The target is the serine/threonine-protein kinase CtkA from Bacillota.

Target sequence: MIDFTGCKVLVNSYEGADFKRKIIYDGDVYMLKFGQKLESDEHKPLQASYTSTPVSEYLGSHIYALAGLPTQHTVMGTYDGRSVVACRDFIESRPDAENVTLVEFKKLENSFLGSSTAGGRTPILGNLLGIFSEHDSLEGIREAAEERYWQMFAVDSLIGNFDRHAGNWGYILDKGRNEIIDLAPIYDCGSSLYPALNEAAMADFIKDRDSLVKRVLDFPRAALRIGKNKVAYHEFLLSDVGAKARAVLGGIMRELDFAAIHRLIEDTPCISDVRREFYSQLIDVRREAILEPAYELYREERRHEKAIESPVSLKEEAKNAKEASKAMEQTAPPAERERDGNR

Starting binder sequence: SEERKEKIRRALNHMTVMIILIEYMPKVKLGVRIFISFAKRLLGPENLDIIKKYAKKIAELLEKKEKASGEEKKKIEKEIKEAQKEFGKELS

Backbone model:
Amino acid sequence: MIDFTGCKVLVNSYEGADFKRKIIYDGDVYMLKFGQKLESDEHKPLQASYTSTPVSEYLGSHIYALAGLPTQHTVMGTYDGRSVVACRDFIESRPDAENVTLVEFKKLENSFLGSSTAGGRTPILGNLLGIFSEHDSLEGIREAAEERYWQMFAVDSLIGNFDRHAGNWGYILDKGRNEIIDLAPIYDCGSSLYPALNEAAMADFIKDRDSLVKRVLDFPRAALRIGKNKVAYHEFLLSDVGAKARAVLGGIMRELDFAAIHRLIEDTPCISDVRREFYSQLIDVRREAILEPAYELYREERRHEKAIESPVSLKEEAKNAKEASKAMEQTAPPAERERDGNR
Amino acid sequence: SEERKEKIRRALNHMTVMIILIEYMPKVKLGVRIFISFAKRLLGPENLDIIKKYAKKIAELLEKKEKASGEEKKKIEKEIKEAQKEFGKELS
């Protein structure tokens, strides 16, 4: 495990309760994110520790990478004896770093709505889809931008991210051309894998799998609204309005290697056996309760579509029409118009 | 036969998860449809009659449970667990 103590410090900052430190390590700029140990007594009355926030960022980002998505590089380590996650700056690491910047989705939302407050912090589905289809800055990448959002939704449904708000993804802007030139890599996974749970609670869930199933279906909700309400991951992924998200999830599920996710958890340094076992069970339960039902529904929908369009199905319709013609009664039963969803 | 035992365990686990999912999203018909599709794919079409038999039994019990309270609800929950056990035995 890497000790970042003694690395050159560029900037110290606070975002909410989190202290952050920008450093140079091995020639690259990293942001160190610290767990909130004893400040938790003042910050979160019911949470015992926030030391799991660095682990959540680490595991969340590496699970995104295992899902095949471009993702900010993260490394577990220590600084002055405290656990940290080092998040590599993906702008500064670019060969064209001086010519580009990150543009968060929130900025596009603000310009599209003509108001910094109309959309709120958590995206509303209608506005989100309108921005992907119509925002001038996304010309040439509209389909990729929307697909990336549903990819994030799918992976966030696995890791239980509760804070993928409009500032937590974005795009690479070429400053000289004032043009978006790429999707940003995935970043900000720290609100994943139940970072507020203490190890006593984790042990209780390990002992009672049904209680863990209930927990994952109860919390968290996605950072996506229909009307005023955030959607539950399982409800949205099984809904008609969630059909595109379900299809994108299907693509991810086809390729995702869950054994590799379990090996990642097993190999994660400096976490307790209880925490390691909890994360392994959590991934299995979220997979089984949220992703697999949606994937199975997607597969069922695909089989139905293929049956309608299959050459065998067309052969059957041609055969039925031919047999109706052979019956050759002027009042012979009309060839039925076979359409899915028609009686 | 270790492969078949594992498939039966996975089918039973999926049934349990679906029973709980229906409590959080009370769409019994959708949940049962998803379960039948999953179990058929996992266990093969030769088990479809057994799968549908127990899916129907569980669906009826879940609909009764939705209307029940107190001791009646607990009795139905016990019947659901017994049906799950019978499903596993019949697949064996």
């Amino acid at each position: 495990m890497i000790d970042f103590t003694g690395c050159k410090v560029l900037v110290n900052s606070y975002e909410g309760a989190d202290f952050k430190r920008k450093i140079i390590y091995d020639g690259d700029v990293y942001m160190l994110k610290f767990g909130q140990k004893l400040e938790s007594d003042e910050h979160k009355p019911l949470q015992a520790s926030y030391t799991s926030t660095p682990v959540s960022e680490y595991l969340g980002s590496h699970i995104y990478a295992l899902a095949g998505l471009p993702t900010q590089h993260t490394v577990m380590g220590t600084y002055d004896g405290r656990s940290v996650v080092a998040c590599r700056d993906f702008i500064e690491s670019r060969p064209d770093a001086e010519n580009v910047t990150l543009v968060e989705f929130k900025k596009l939302e603000n310009s599209f709505l003509g108001s910094s407050t109309a959309g709120g912090r958590t995206p509303i589905l209608g506005n989100l889809l309108g921005i992907f289809s119509e925002h001038d800055s996304l010309e040439g990448i509209r389909e990729a931008a929307e697909e990336r959002y549903w990819q994030m939704f799918a992976v966030d449904s696995l890791i239980g991210n509760f804070d993928r708000h409009a500032g937590n993804w974005g795009y690479i802007l070429d400053k000289g051309r004032n043009e978006i030139i790429d999707l940003a890599p995935i970043y900000d996974c720290g609100s994943s894998l139940y970072p507020a749970l203490n190890e006593a609670a984790m042990a209780d869930f390990i002992k009672d799998r049904d209680s863990l199933v209930k927990r994952v279906l109860d919390f968290p909700r996605a950072a996506l609204r229909i009307g005023k309400n955030k959607v539950a991951y399982h409800e949205f992924l099984l809904s008609d309005v969630g059909a595109k998200a379900r299809a994108v999830l299907g693509g991810i599920m086809r390729e995702l290697d869950f054994a590799a996710i379990h090996r990642l958890i097993e190999d994660t340094p400096c976490i307790s056996d209880v925490r390691r076992e909890f994360y392994s069970q959590l991934i299995d339960v979220r997979r089984e309760a949220i992703l697999e039902p949606a994937y199975e529904l997607y597969r069922e929908e695909r089989r139905h579509e293929k049956a309608i369009e299959s050459p065998v199905s067309l052969k059957e319709e041609a055969k039925n029409a031919k047999e109706a013609s052979k019956a050759m009664e002027q009042t012979a039963p009309p060839a039925e118009r076979e359409r899915d969803g028609n009686r | 036969s270790e492969e078949r035992k594992e498939k039966i365990r996975r089918a039973l686990n999926h049934m349990t998860v679906m029973i709980i999912l229906i409590e959080y999203m009370p769409k019994v018909k959708l949940g049962v449809r998803i379960f039948i599709s999953f179990a058929k794919r996992l266990l093969g079409p030769e088990n479809l009659d057994i799968i549908k038999k127990y899916a129907k039994k569980i669906a009826e019990l879940l609909e009764k449970k939705e209307k029940a309270s107190g001791e009646e609800k607990k009795k139905i929950e016990k019947e659901i667990k017994e049906a799950q056990k019978e499903f596993g035995k019949e697949l064996s």

Every structure and effect described here comes from a model's prediction of the complex, not from measurement.

The first variant carries T16S in helix 1 of the binder, where Thr16 only grazes the target's Asp210. The mutation is predicted to improve binding and becomes part of the reference, the best design so far. Ser16 touches Asp210 just as lightly, so the contacts do not explain the gain.

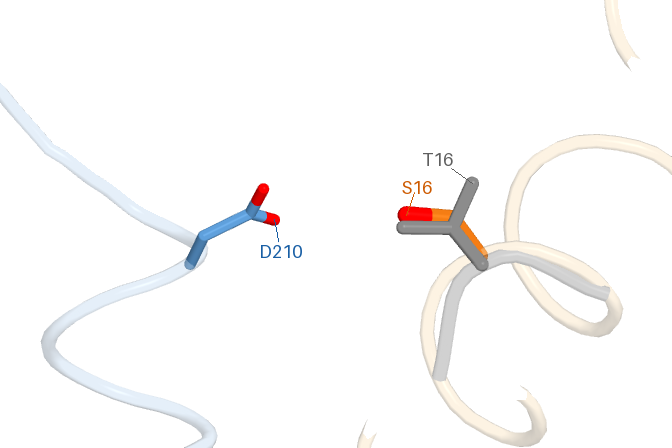
T16S beside the target's Asp210, with the old side chain gray, the new one orange and the target blue. Only one of the repeated predictions is pictured each time, with dashes for its possible hydrogen bonds; the discussion ignores those that don't recur across predictions.

I20K replaces a helix 1 isoleucine that rests against the target's Asp210, Val213 and Lys214. By the model, this variant is far less likely to bind than the reference. Lys20 keeps the first two contacts but loses Lys214, although the binder's Tyr24 gains a hydrogen bond to that residue's backbone. A positive charge probably sits poorly between a valine and another lysine.

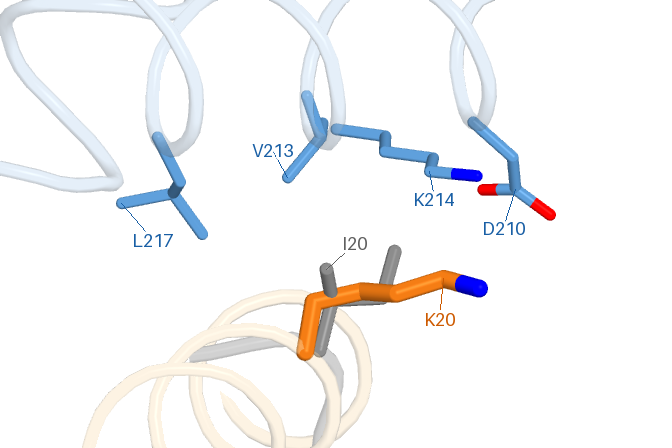
I20K with the target's Asp210, Val213, Lys214 and Leu217.

L21I alters the next binder residue, which lies against the target's Leu217, His234 and Pro293. It is predicted to impair binding, so Leu21 stays. Ile21 contacts Leu217 and Ala289 of the target, and the binder's Ile20 loses its contact with Lys214. Branching closer to the backbone may spoil the fit despite similar hydrophobicity.

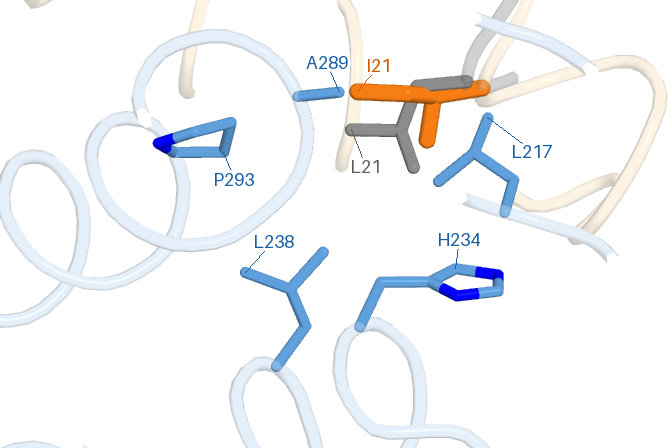
L21I with the target's Leu217, His234, Leu238, Ala289 and Pro293.

Y24T removes a helix 1 aromatic ring that lies along the target's Lys214, Leu217 and Asp218. The model finds this variant less likely to bind, and it is dropped. Thr24 merely brushes the target's Leu217, His234 and Glu235, and is probably too short to replace the ring's packing.

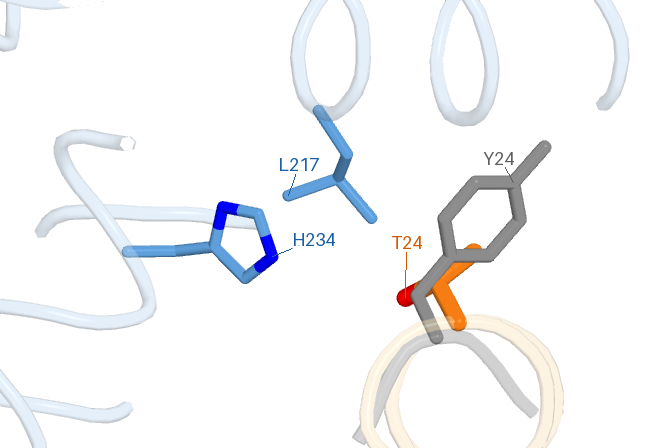
Y24T with the target's Leu217 and His234, the old binder overlaid on the new pose.

In M18R, arginine replaces a helix 1 methionine that contacts the target's Pro293. Binding is predicted to be severely impaired, and Met18 is retained. Arg18 still touches Pro293 and adds a salt bridge to the target's Glu292 and a hydrogen bond to its Glu288 backbone. However, among other shifts, the binder's Asn13 loses its hydrogen bond to Glu288, and Ile34 parts from the target's Glu296 and Leu297. These losses may outweigh the new bonds.

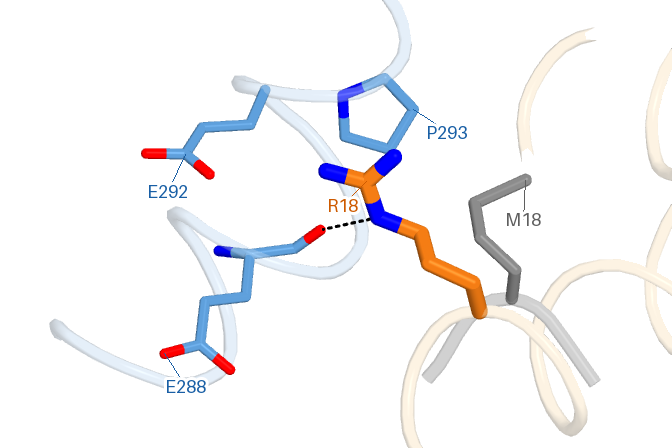
M18R with the target's Glu288, Glu292 and Pro293.

R41K changes a helix 2 arginine that forms a salt bridge with the target's Glu296 and lies against its like-charged Arg299. The variant is much less likely to bind, by the model, and is discarded. Lys41 keeps the same partners, but the binder's Asn13, Ile20 and Ile34 lose contacts. Arginine's broad guanidinium group may hold a geometry that charge alone cannot.

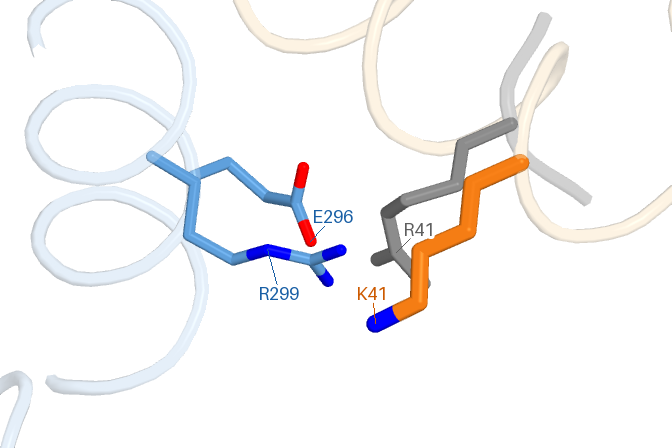
R41K with the target's Glu296 and Arg299.

One turn away, S37D replaces a serine that hydrogen bonds to the target's Glu296 and touches its Glu300. The predicted impairment of binding is large, so the reference stands. Asp37 forms a salt bridge with the target's Arg303, but puts a negative charge beside Glu296. Trading a hydrogen bond for repulsion is the likely cost.

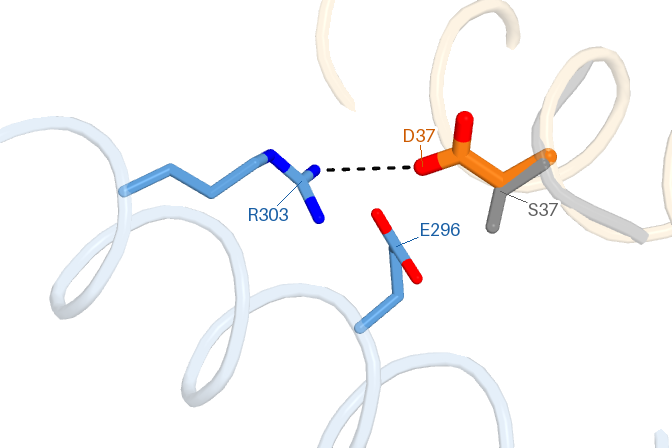
S37D with the target's Glu296 and Arg303, the old binder overlaid on the new pose.

Y24R returns to the tyrosine lying along the target's Lys214, Leu217 and Asp218. This variant is more likely to bind, by the model, and becomes the reference. Arg24 preserves the packing against Lys214 and Leu217, forms a salt bridge with Asp218, and hydrogen bonds through its backbone to the target's His234. Its long side chain seems to supply the reach that threonine lacks, plus a complementary charge.

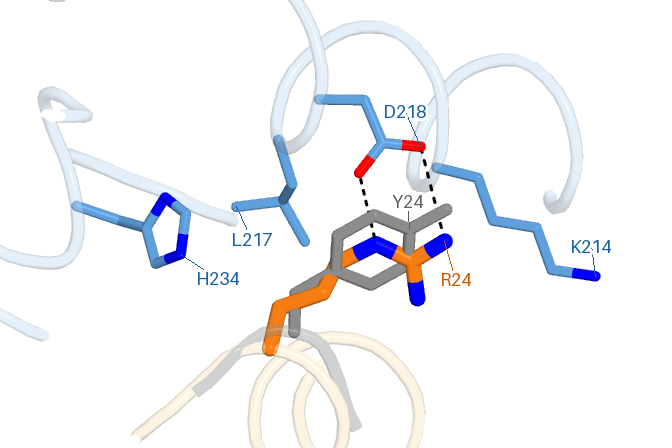
Y24R with the target's Lys214, Leu217, Asp218 and His234.

G31L adds a side chain in helix 2, where Gly31 has no lasting contact with the target. The model predicts improved binding, and the mutation joins T16S and Y24R in the reference. Leu31 only skims the target's Leu238. Elsewhere, the binder's Arg10 gains a salt bridge to the target's Glu292 and Asn13 meets its Arg209, while Val17, Met18 and Leu21 lose some packing. Leucine may stabilize the helix or shift how the binder sits.

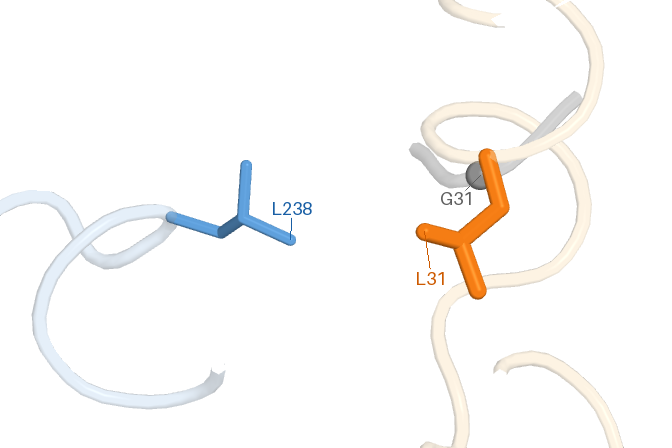
G31L with the target's Leu238.

I50E falls in helix 3 of the binder, at an isoleucine with no persistent target contact. It is predicted to impair binding greatly and is not kept. Glu50 also stays clear of the target, yet the binder's His14 loses its contacts with the target's Glu288 and Glu292. The effect is presumably indirect, perhaps because the charge disturbs the binder's own fold.

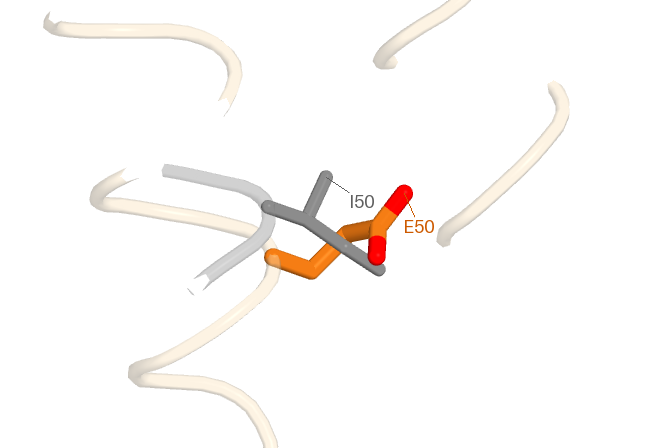
I50E, with no target residue near enough to draw.

R24Y puts tyrosine back in place of the arginine that contacts the target's Lys214 and Leu217 and pairs with its Asp218. By the model, the variant is less likely to bind, so Arg24 remains. Tyr24 lies against the same residues and hydrogen bonds to the Lys214 backbone, but cannot form the salt bridge. This again suggests that the charge pair matters.

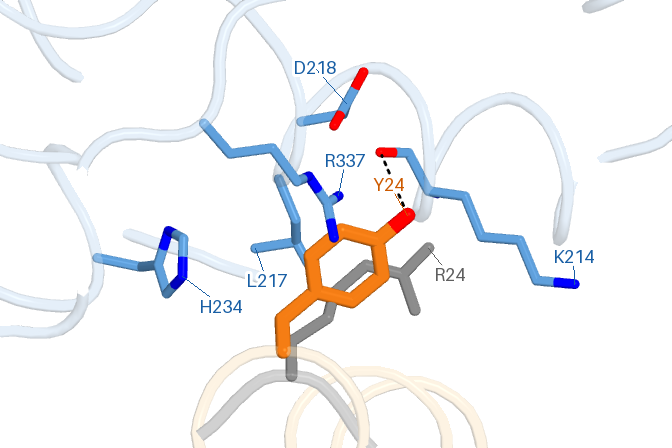
R24Y with the target's Lys214, Leu217, Asp218, His234 and Arg337, the old binder overlaid on the new pose.

M25H changes a binder loop residue nestled against the target's His234, Glu235 and Leu238. Predicted binding is essentially unchanged, and the reference keeps Met25. His25 touches and hydrogen bonds to His234 and Glu235 but gives up Leu238, so polar gains may offset a hydrophobic loss.

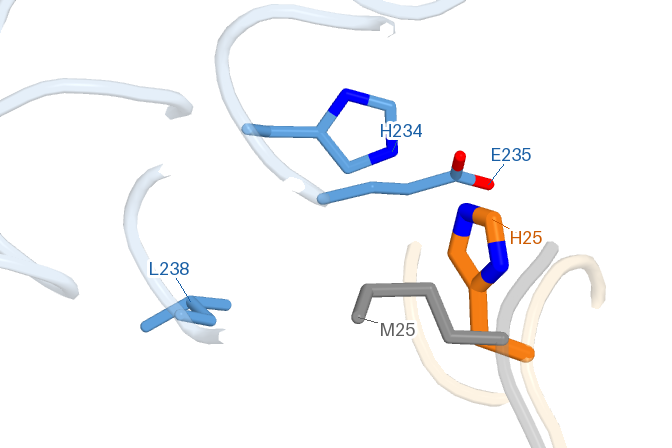
M25H with the target's His234, Glu235 and Leu238.

I20F places a ring where Ile20 meets the target's Asp210, Val213 and Lys214. The model finds the variant about as likely to bind as the reference, and it is not adopted. Phe20 keeps all of these contacts. Set beside I20K, this suggests that nonpolar character matters more here than exact shape.

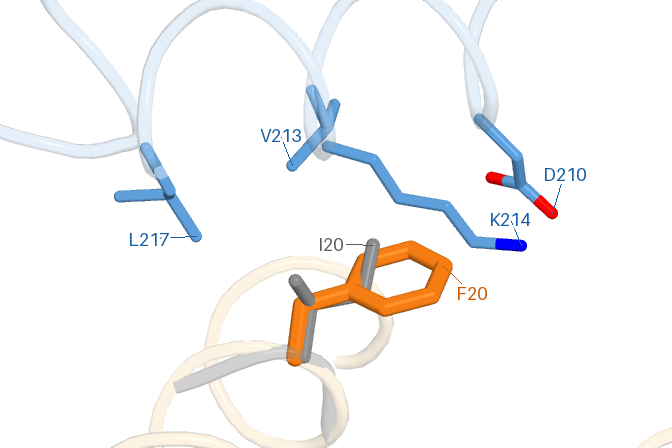
I20F with the target's Asp210, Val213, Lys214 and Leu217, the old binder overlaid on the new pose.

I34W replaces a helix 2 isoleucine seated against the target's Pro293, Glu296 and Leu297. The mutation is predicted to impair binding sharply and is dropped. Trp34 trades Leu297 for the target's Glu292, and the binder's Arg10 and His14 lose their polar bonds to that glutamate. The bulky indole probably crowds this part of the interface.

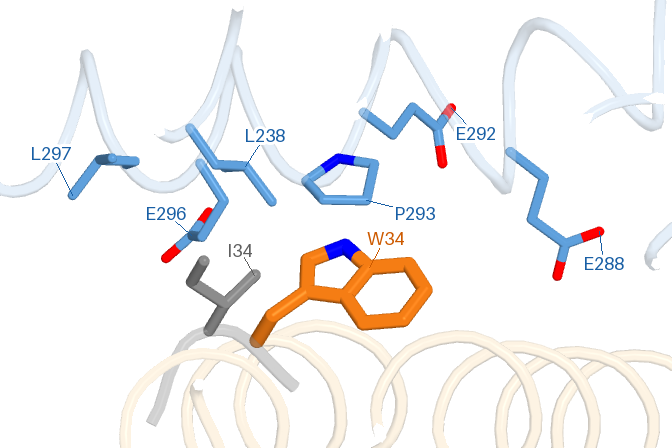
I34W with the target's Leu238, Glu288, Glu292, Pro293, Glu296 and Leu297.

I34M swaps the same isoleucine, with its contacts to the target's Pro293, Glu296 and Leu297, for methionine. The model predicts no real change in binding, so Ile34 stays. Met34 holds Glu296 and Leu297, while the binder's Ser37 and Phe38 lose hydrogen bonds and its Lys81 gains a salt bridge to the target's Asp210. A flexible chain of moderate size apparently fits where tryptophan does not.

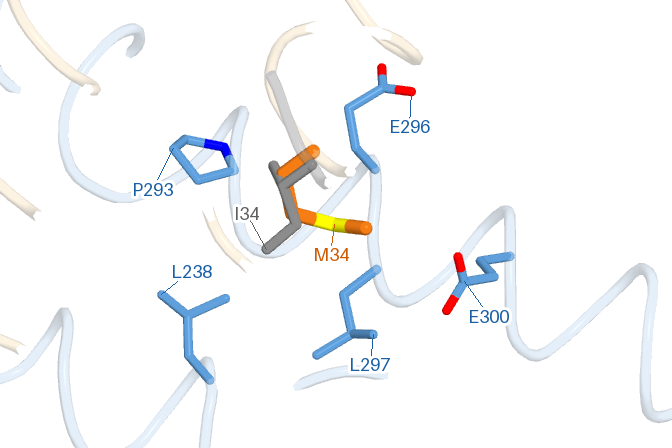
I34M with the target's Leu238, Pro293, Glu296, Leu297 and Glu300.

The best design overall carries T16S, Y24R and G31L. By the model, it is far more likely to bind than the starting binder, and its interface is predicted with confidence.

Final binder sequence: SEERKEKIRRALNHMSVMIILIERMPKVKLLVRIFISFAKRLLGPENLDIIKKYAKKIAELLEKKEKASGEEKKKIEKEIKEAQKEFGKELS

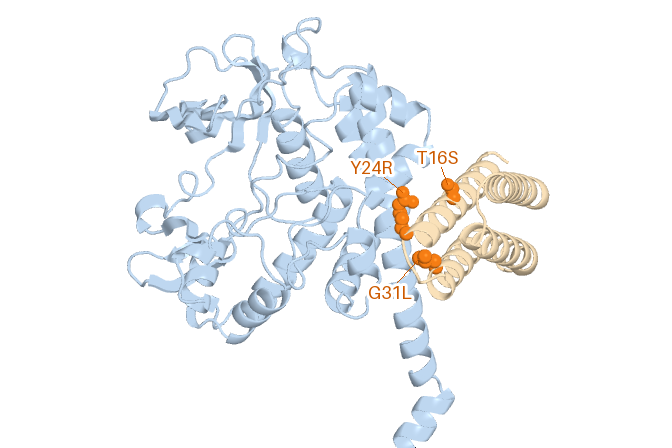
The final complex, with the target pale blue, the binder pale orange and the side chains from T16S, Y24R and G31L as orange spheres.

Against this target, the predictions favor a nonpolar center bordered by matched charges. On binder helix 1, position 20 suits isoleucine or phenylalanine against the target's Val213, and position 21 prefers leucine against its Leu217 and His234. Position 24 does best with arginine, which both packs and pairs with the target's Asp218. Serine is favored at 16, where it hydrogen bonds to the target's Asp210 in the final model, and loop position 25 accepts methionine or histidine.

On binder helix 2, the predictions favor leucine over glycine at 31, a medium-sized nonpolar residue at 34, and Ser37 and Arg41 directed at the target's Glu296. The bonds from the binder's Arg10 and His14 to the target's Glu292 also appear worth preserving. The predictions disfavor putting the charges tried in place of the binder's Met18, Ile20 or Ile50, as well as threonine at 24, tryptophan at 34 and aspartate at 37. Even the conservative L21I and R41K are predicted to impair binding, and a new salt bridge alone is no guarantee of a gain.